# Nanobody Recognition of an RNA Polymerase Sigma-70 Domain

The target is an RNA polymerase sigma-70 domain-containing protein from Bacillaceae.

Target sequence: MQSLNYEDQALWARWKEWKDPAAGDDLMRRYMPLVTYHVGRISIGLPKSVHKEDLISLGMLGLYDALEKFDPGRDLKFDTYASFRIRGAIIDGLRKEDWLPRTSREKKKK

Starting nanobody, numbered sequentially along its chain: QVQLVESGGGVVQTGDSLMLSCTVSGHVPNPNGMGWFRQTPRKQREFVAAIETYLGEPIYGNSVKGRFTVSRDNAKNMVYLRMNSLKPEDTAVYFCAVITLPDPDDDANGWSAYWGQGTQVTVSS

Predicted complex (target, then binder):
């Protein structure tokens, strides 16, 4: 059984049963540390020119995707499922931009 | 053409061990993990274990943690599942998978992956 506090259980019910946007936002905030954890792990192997903020943005897209697609009927903790989605989104973003050159990356102004 | 071929399934008794193996051939675009899922009738496919691609770290489902070990041989492009202390509840079709990055046209299971044909594991009382 996944160990959730009272507020987590209520948030999951609101999100999955009623599709409450406020619950989705709260779940994103609660699982943000999982995003920062995976960004930290992945960034170790990347050039300094790759900014963590870009990786965090990619990871947050993965987390949101996990919130939308997660099926509580599975015998799988959300943390495990989300970890695959978060890492996948980060790596997909890195590959699609082809900005993993050994010497430089394109800098975005805004 | 991506092919995933499982082997090692069979009928065993409670408490036995079994090792599954899977050979992955062909190029998989955007791999995220290699590992194993399982499915029983009337249930959705359940994550069992995988080696994530970037760091090579093993990840386990709660029901198998401590009993199953996933490993891979990168040179042979193979992934293994050693299953110890098998229980009747472990009876299922086991699928080898290469988990890929999310696709907007995602499948009904919420996982984007290439799948093998599956191999039956049956654990008798």
């Amino acid at each position: 059984m996944q160990s959730l506090n009272y507020e987590d259980q209520a948030l999951w019910a609101r999100w999955k049963e009623w599709k409450d946007p406020a619950a989705g936002d709260d779940l994103m905030r609660r699982y943000m540390p999982l995003v920062t954890y995976h960004v930290g792990r992945i960034s170790i192997g990347l050039p300094k020119s790759v900014h963590k903020e870009d990786l965090i943005s990619l990871g947050m897209l993965g987390l949101y995707d996990a919130l939308e697609k997660f099926d509580p009927g599975r015998d799988l903790k959300f943390d495990t499922y989300a970890s695959f989605r978060i890492r996948g989104a980060i790596i997909d973003g890195l590959r699609k931009e082809d900005w993993l050159p050994r010497t430089s990356r394109e800098k975005k102004k805004k | 053409q991506v092919q995933l071929v499982e082997s090692g399934g069979g009928v065993v008794q409670t408490g036995d061990s079994l090792m599954l193996s899977c050979t992955v051939s062909g190029h998989v675009p955007n791999p995220n993990g290699m590992g194993w899922f399982r499915q029983t009738p009337r249930k959705q496919r359940e994550f069992v274990a995988a080696i994530e691609t970037y760091l090579g770290e093993p990840i386990y489902g709660n029901s198998v943690k401590g009993r199953f070990t996933v490993s891979r041989d990168n040179a042979k492009n193979m992934v293994y599942l050693r299953m110890n202390s098998l229980k009747p509840e472990d009876t299922a079709v086991y699928f080898c998978a290469v988990i890929t990055l999310p696709d907007p046209d995602d499948d009904a299971n919420g996982w984007s992956a290439y799948w093998g044909q599956g191999t039956q594991v049956t654990v008798s009382s």

All structures and binding outcomes here are computed predictions for each variant, not measurements.

## The surface around target F84

The first round makes I99M in the binder's CDR3, and the change is predicted to be tolerated. Methionine lies against target F84 as isoleucine does, suggesting that either aliphatic side chain suits this ring. With no clear gain, the starting design remains the parent, on which the next change is made.

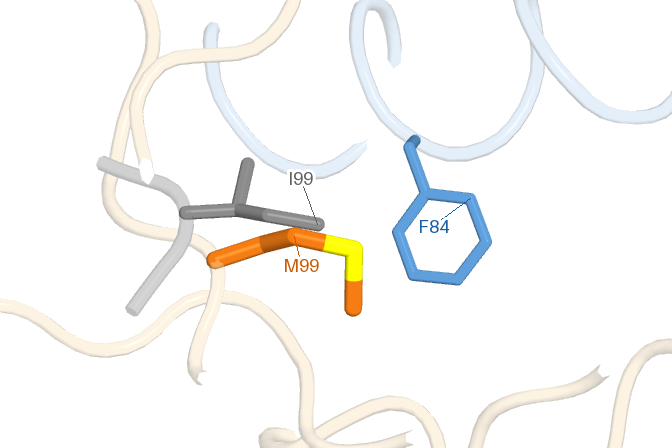
Binder I99M beside target F84, with the old side chain gray, the new one orange and target residues blue. Only one of the repeated predictions is pictured each time, with dashes for its possible hydrogen bonds; the text counts only contacts that most of the models share.

With A50P in CDR2, predicted binding is weaker. The parent's alanine only grazes target F84, and the variant cannot be placed reliably on the target. Proline lacks an amide hydrogen and restricts the backbone, so it may distort this part of the nanobody. Alanine stays.

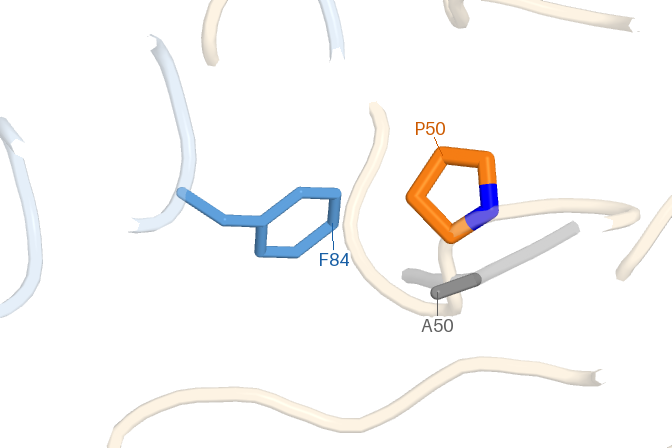
A50P near target F84, with the variant laid onto the parent's pose.

Pairing G33Y in CDR1 with A50F leaves predicted affinity about level. Both new rings meet target F84, which the small originals scarcely reach, and Y33 also contacts target R87 and hydrogen-bonds to the F84 backbone. However, the pose shifts and binder N32 loses its own bond to that backbone. The contacts seem to be traded without net benefit, and neither change is kept.

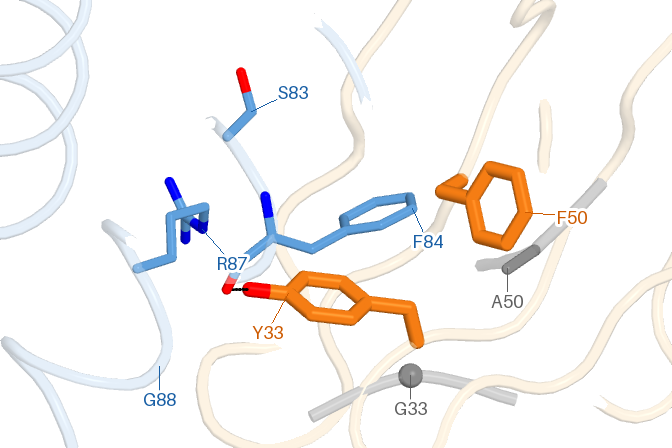
G33Y and A50F with target S83, F84, R87 and G88.

I99F is computed to be unfavorable and is dropped. Isoleucine's contact with target F84 gives way to an uncertain pose. Since methionine is tolerated here, the position may accept a flexible chain more readily than a broad, rigid ring.

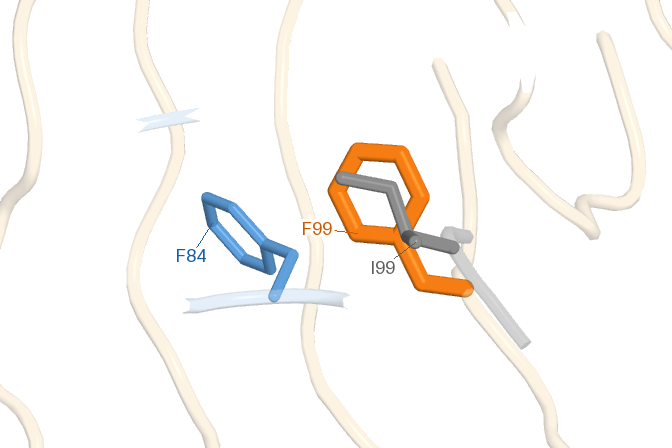
I99F beside target F84, with the variant superimposed on the parent's pose.

## CDR loops and the target's arginines

The next round combines N32L in CDR1 with E57D in CDR2, a pair predicted to be neutral. Leucine replaces the hydrogen bond to the target F84 backbone with nonpolar contact at F84 and G88. In a shifted pose, the shorter aspartate keeps the salt bridge to target R41 and adds one to R87. The separate effects are unknown, and the parent stands.

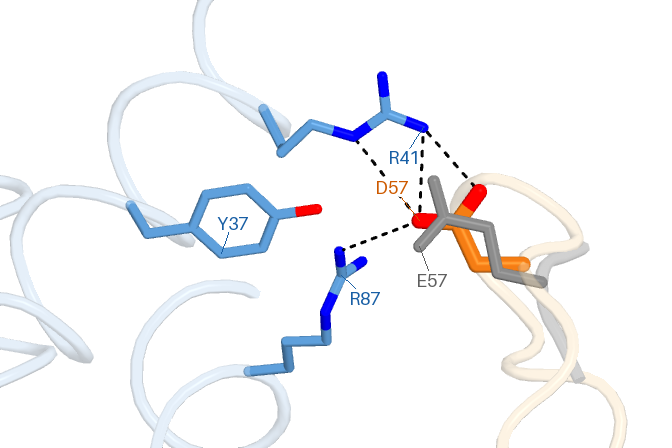
E57D with target Y37, R41 and R87.

I59P in CDR2 and G110D in CDR3 are together disfavored by the calculation. In the parent, I59 rests against target F84 and the G110 backbone hydrogen-bonds to target R85, but the variant finds no dependable pose. Either a proline-constrained backbone or the new charge could be responsible, and both changes are discarded.

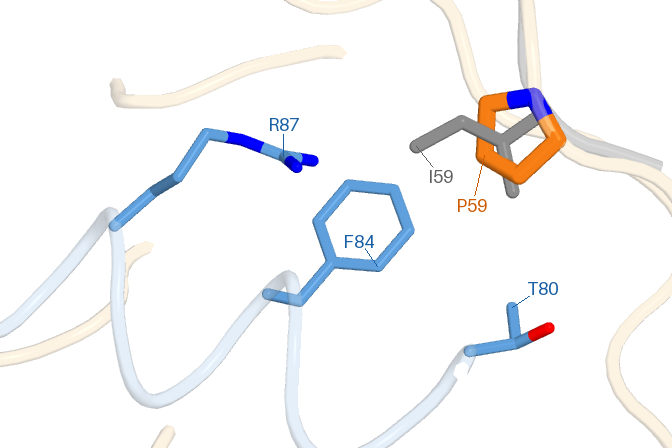
I59P near target T80, F84 and R87, with the variant overlaid on the parent's pose.

When CDR3 receives D106N, predicted affinity rises. The aspartate's salt bridge to target R85 disappears, and asparagine makes no lasting contact, but neighboring binder D107 takes over the bridge. Removing one of several clustered negative charges may let the loop settle better, although the contacts alone do not explain the gain. This variant becomes the parent.

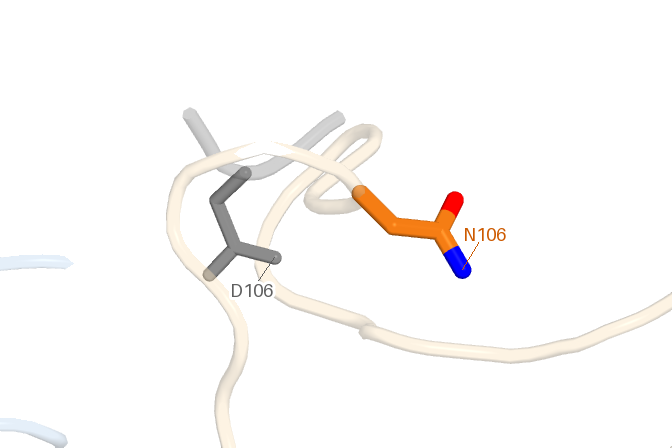
D106N, with the old binder laid onto the new pose and no target residue near enough to draw.

L55E with E57D, both in CDR2, is predicted to be damaging. The parent's L55 leans on target R41 while E57 pairs with its charge, whereas the variant's placement is unresolved. E57D is tolerated in the earlier pairing, so suspicion falls on L55E: an arginine's long stem may be better served by a nonpolar neighbor than by another acid. The pair is set aside.

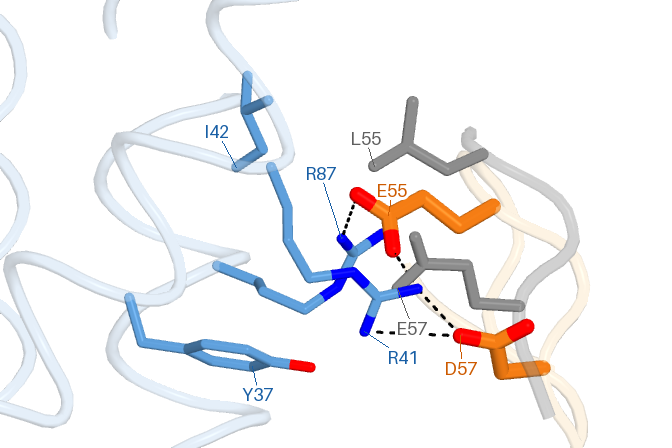
L55E and E57D with target Y37, R41, I42 and R87.

## Target helix and adjoining loop

G110S weakens predicted binding and is not retained. The parent's glycine backbone hydrogen-bonds to target Y81 and R85, while the serine variant yields no trustworthy pose. A short polar side chain may cost glycine's backbone freedom without supplying much contact in return.

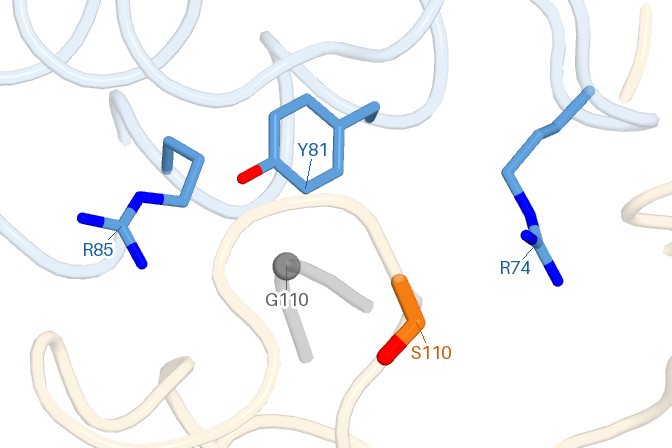
G110S with target R74, Y81 and R85.

With I59F and G110M together, predicted affinity rises sharply. F59 extends isoleucine's contact with target F84 to T80, S83 and R87 along the helix. M110 keeps the backbone bond to target Y81, gives up the one to R85, and nestles against Y81 and loop residues F70, D71 and R74.

Elsewhere, binder Q44 and R45 gain hydrogen bonds to target R74, and P31 gains one to target R95, while binder N32, D107 and N109 lose polar contacts. Fuller packing at both sites plausibly drives the gain, but neither change can be credited alone. Both enter the parent.

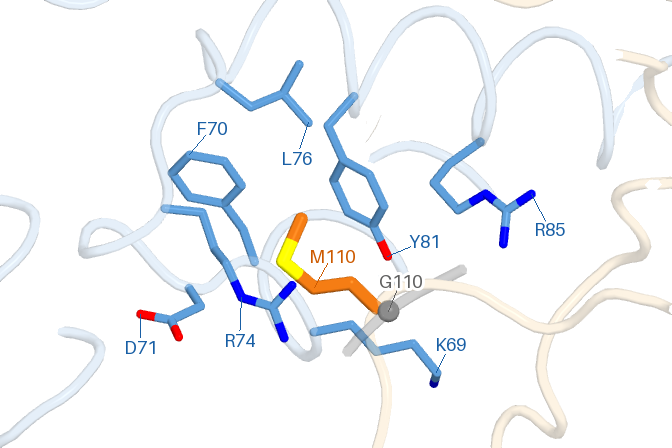
G110M with target K69, F70, D71, R74, L76, Y81 and R85.

G33L in CDR1 plus D107N in CDR3 is computed to be strongly unfavorable. In the parent, G33 just brushes target F84 and D107 sits near the like-charged target E68. Removing that repulsion might seem helpful, yet no convincing pose emerges. Tyrosine is accommodated at position 33 in an earlier pair, so bulk alone is a poor explanation, and the cause remains open. The parent is unchanged.

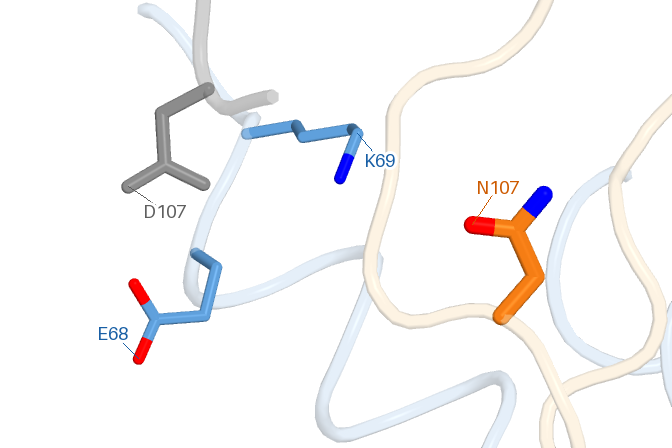
D107N near target E68 and K69, with the variant placed on the parent's pose.

## CDR2 beside target R41 and R87

After H27G in CDR1 and L55G in CDR2, predicted binding is much weaker. H27 has no persistent target contact, but L55 lies against target R41, I42 and R87, and the variant cannot be positioned with confidence. Losing leucine's nonpolar surface is the likelier cause, consistent with the L55E pair, though the added glycines could also loosen the loops. Neither is kept.

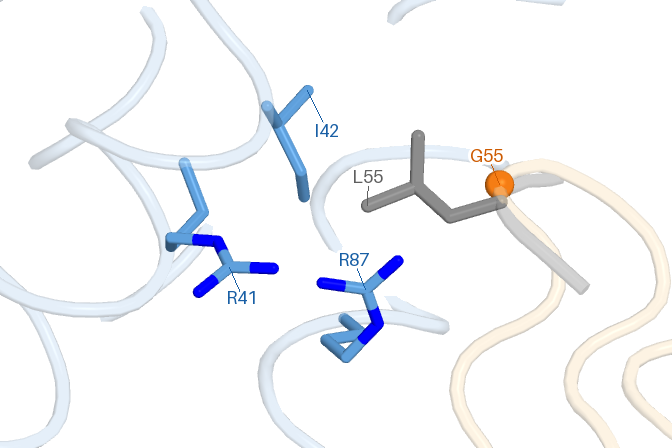
L55G with target R41, I42 and R87.

F59Y is predicted to be tolerated, with no clear advantage. Tyrosine preserves the ring's contacts with target T80, S83 and F84 and meets R87 through a hydrogen bond in place of packing, while binder P31 loses its bond to target R95. The shared aromatic ring appears to be what matters, and phenylalanine stays.

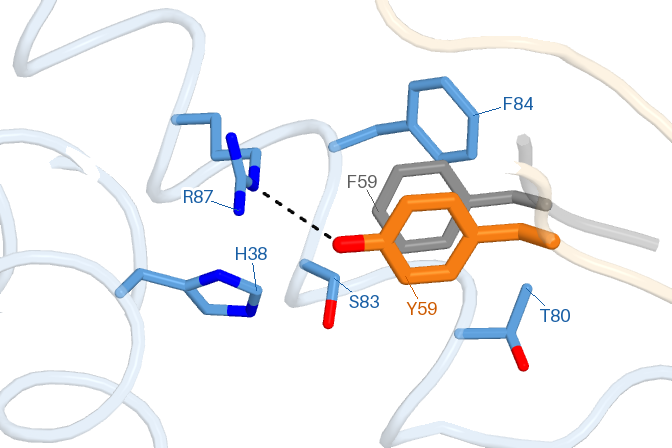
F59Y with target H38, T80, S83, F84 and R87.

F59R is heavily disfavored by the calculation and goes no further. Phenylalanine's fit against target T80, S83, F84 and R87 is replaced by an indeterminate pose. Arginine removes the ring and would bring positive charge near target R87, both plausible liabilities.

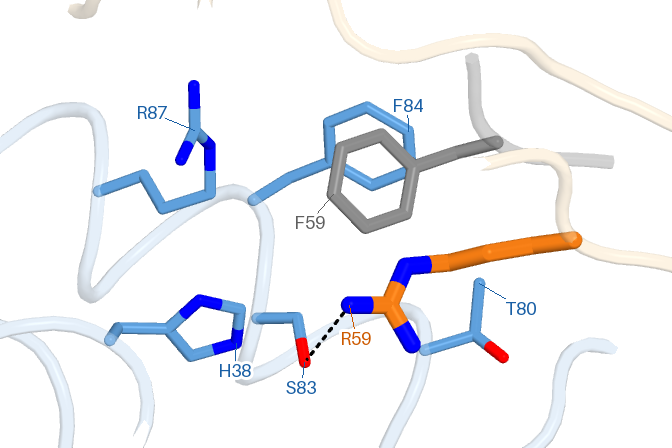
F59R with target H38, T80, S83, F84 and R87.

## CDR3 contacts and the CDR1 periphery

For G26T in CDR1 combined with M110W, predicted affinity falls. Position 26 makes no stable target contact in either form. Tryptophan retains target F70, R74 and Y81, loses D71, reaches K69 and L76, and adds a backbone bond to R85. These contacts do not account for the decline: the large ring may fit less comfortably than methionine, or threonine may strain CDR1. The parent keeps G26 and M110.

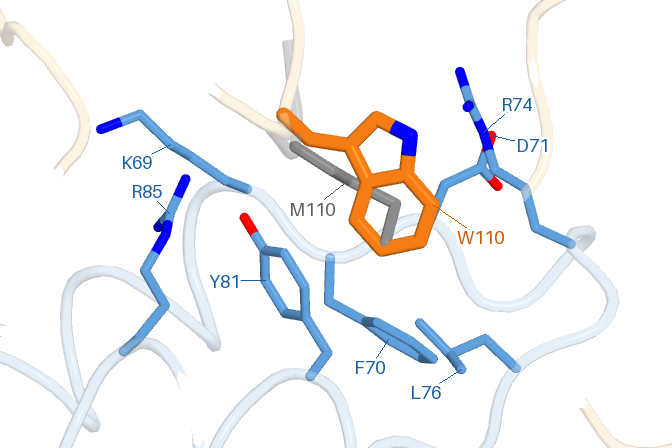
M110W with target K69, F70, D71, R74, L76, Y81 and R85.

L101F in CDR3 is predicted to be advantageous. Leucine touches target G88 and D92, and phenylalanine also covers R85 and A89. The small G88 and A89 probably leave room for a flat ring to lie along the helix. Binder P102 trades target R85 for D92, binder D103 gains a salt bridge to target K69, and binder N32 regains its bond to the target F84 backbone. The change is carried into the parent.

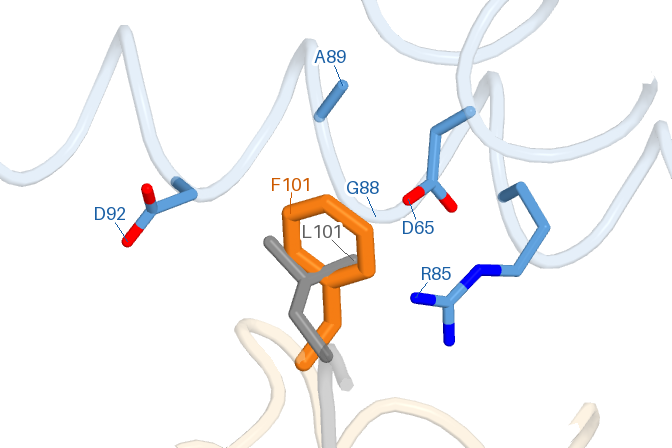
L101F with target D65, R85, G88, A89 and D92.

H27W in CDR1 leaves predicted binding essentially unchanged. Neither side chain engages the target consistently, which suggests that the larger ring has little to act on. A hydrogen bond appears elsewhere, between binder N62 and target D75, without clear benefit, and histidine is retained.

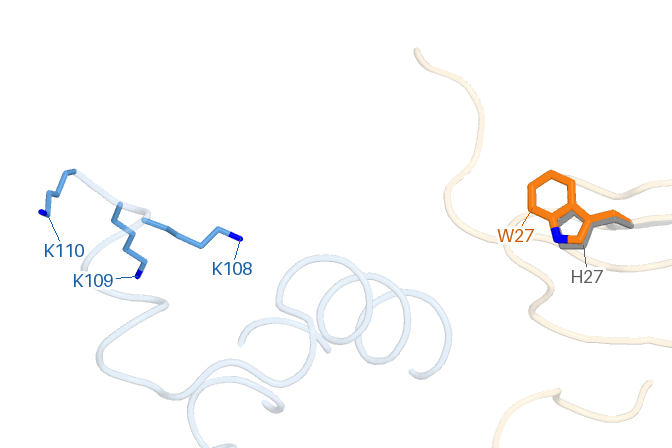
H27W with target K108, K109 and K110.

## What the target asks of a binder

The best design overall carries I59F, L101F, D106N and G110M. Its predicted binding is much stronger than that of the starting nanobody, and its interface is modelled with confidence.

Final sequence: QVQLVESGGGVVQTGDSLMLSCTVSGHVPNPNGMGWFRQTPRKQREFVAAIETYLGEPFYGNSVKGRFTVSRDNAKNMVYLRMNSLKPEDTAVYFCAVITFPDPDNDANMWSAYWGQGTQVTVSS

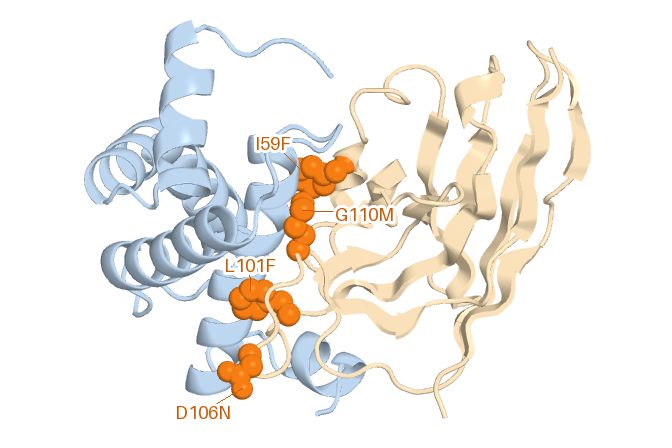
The final complex, with the target pale blue, the binder pale orange and side chains that differ from the start as orange spheres.

The predictions favor a nonpolar core around target F84, supplied by binder F47, A50, F59, I99 and W111. Position 59 suits phenylalanine or tyrosine, and position 99 suits isoleucine or methionine. On the flanks, they favor phenylalanine at 101 over target G88 and A89, and methionine at 110, introduced together with F59, between target Y81 and the R74 loop.

Around this core, the modelled interface uses binder L55 against target R41 and R87, Y54 against target I42 and I91, and acidic E52, E57 and D103 opposite the target's positive charges. An acid is not preferred everywhere, since position 106 does better as asparagine.

The calculation argues against proline at 50, phenylalanine at 99, arginine at 59 and serine at 110. With less certainty, because they come from paired changes, it also discourages glutamate or glycine at 55, proline at 59, aspartate or tryptophan at 110, and G33L combined with D107N.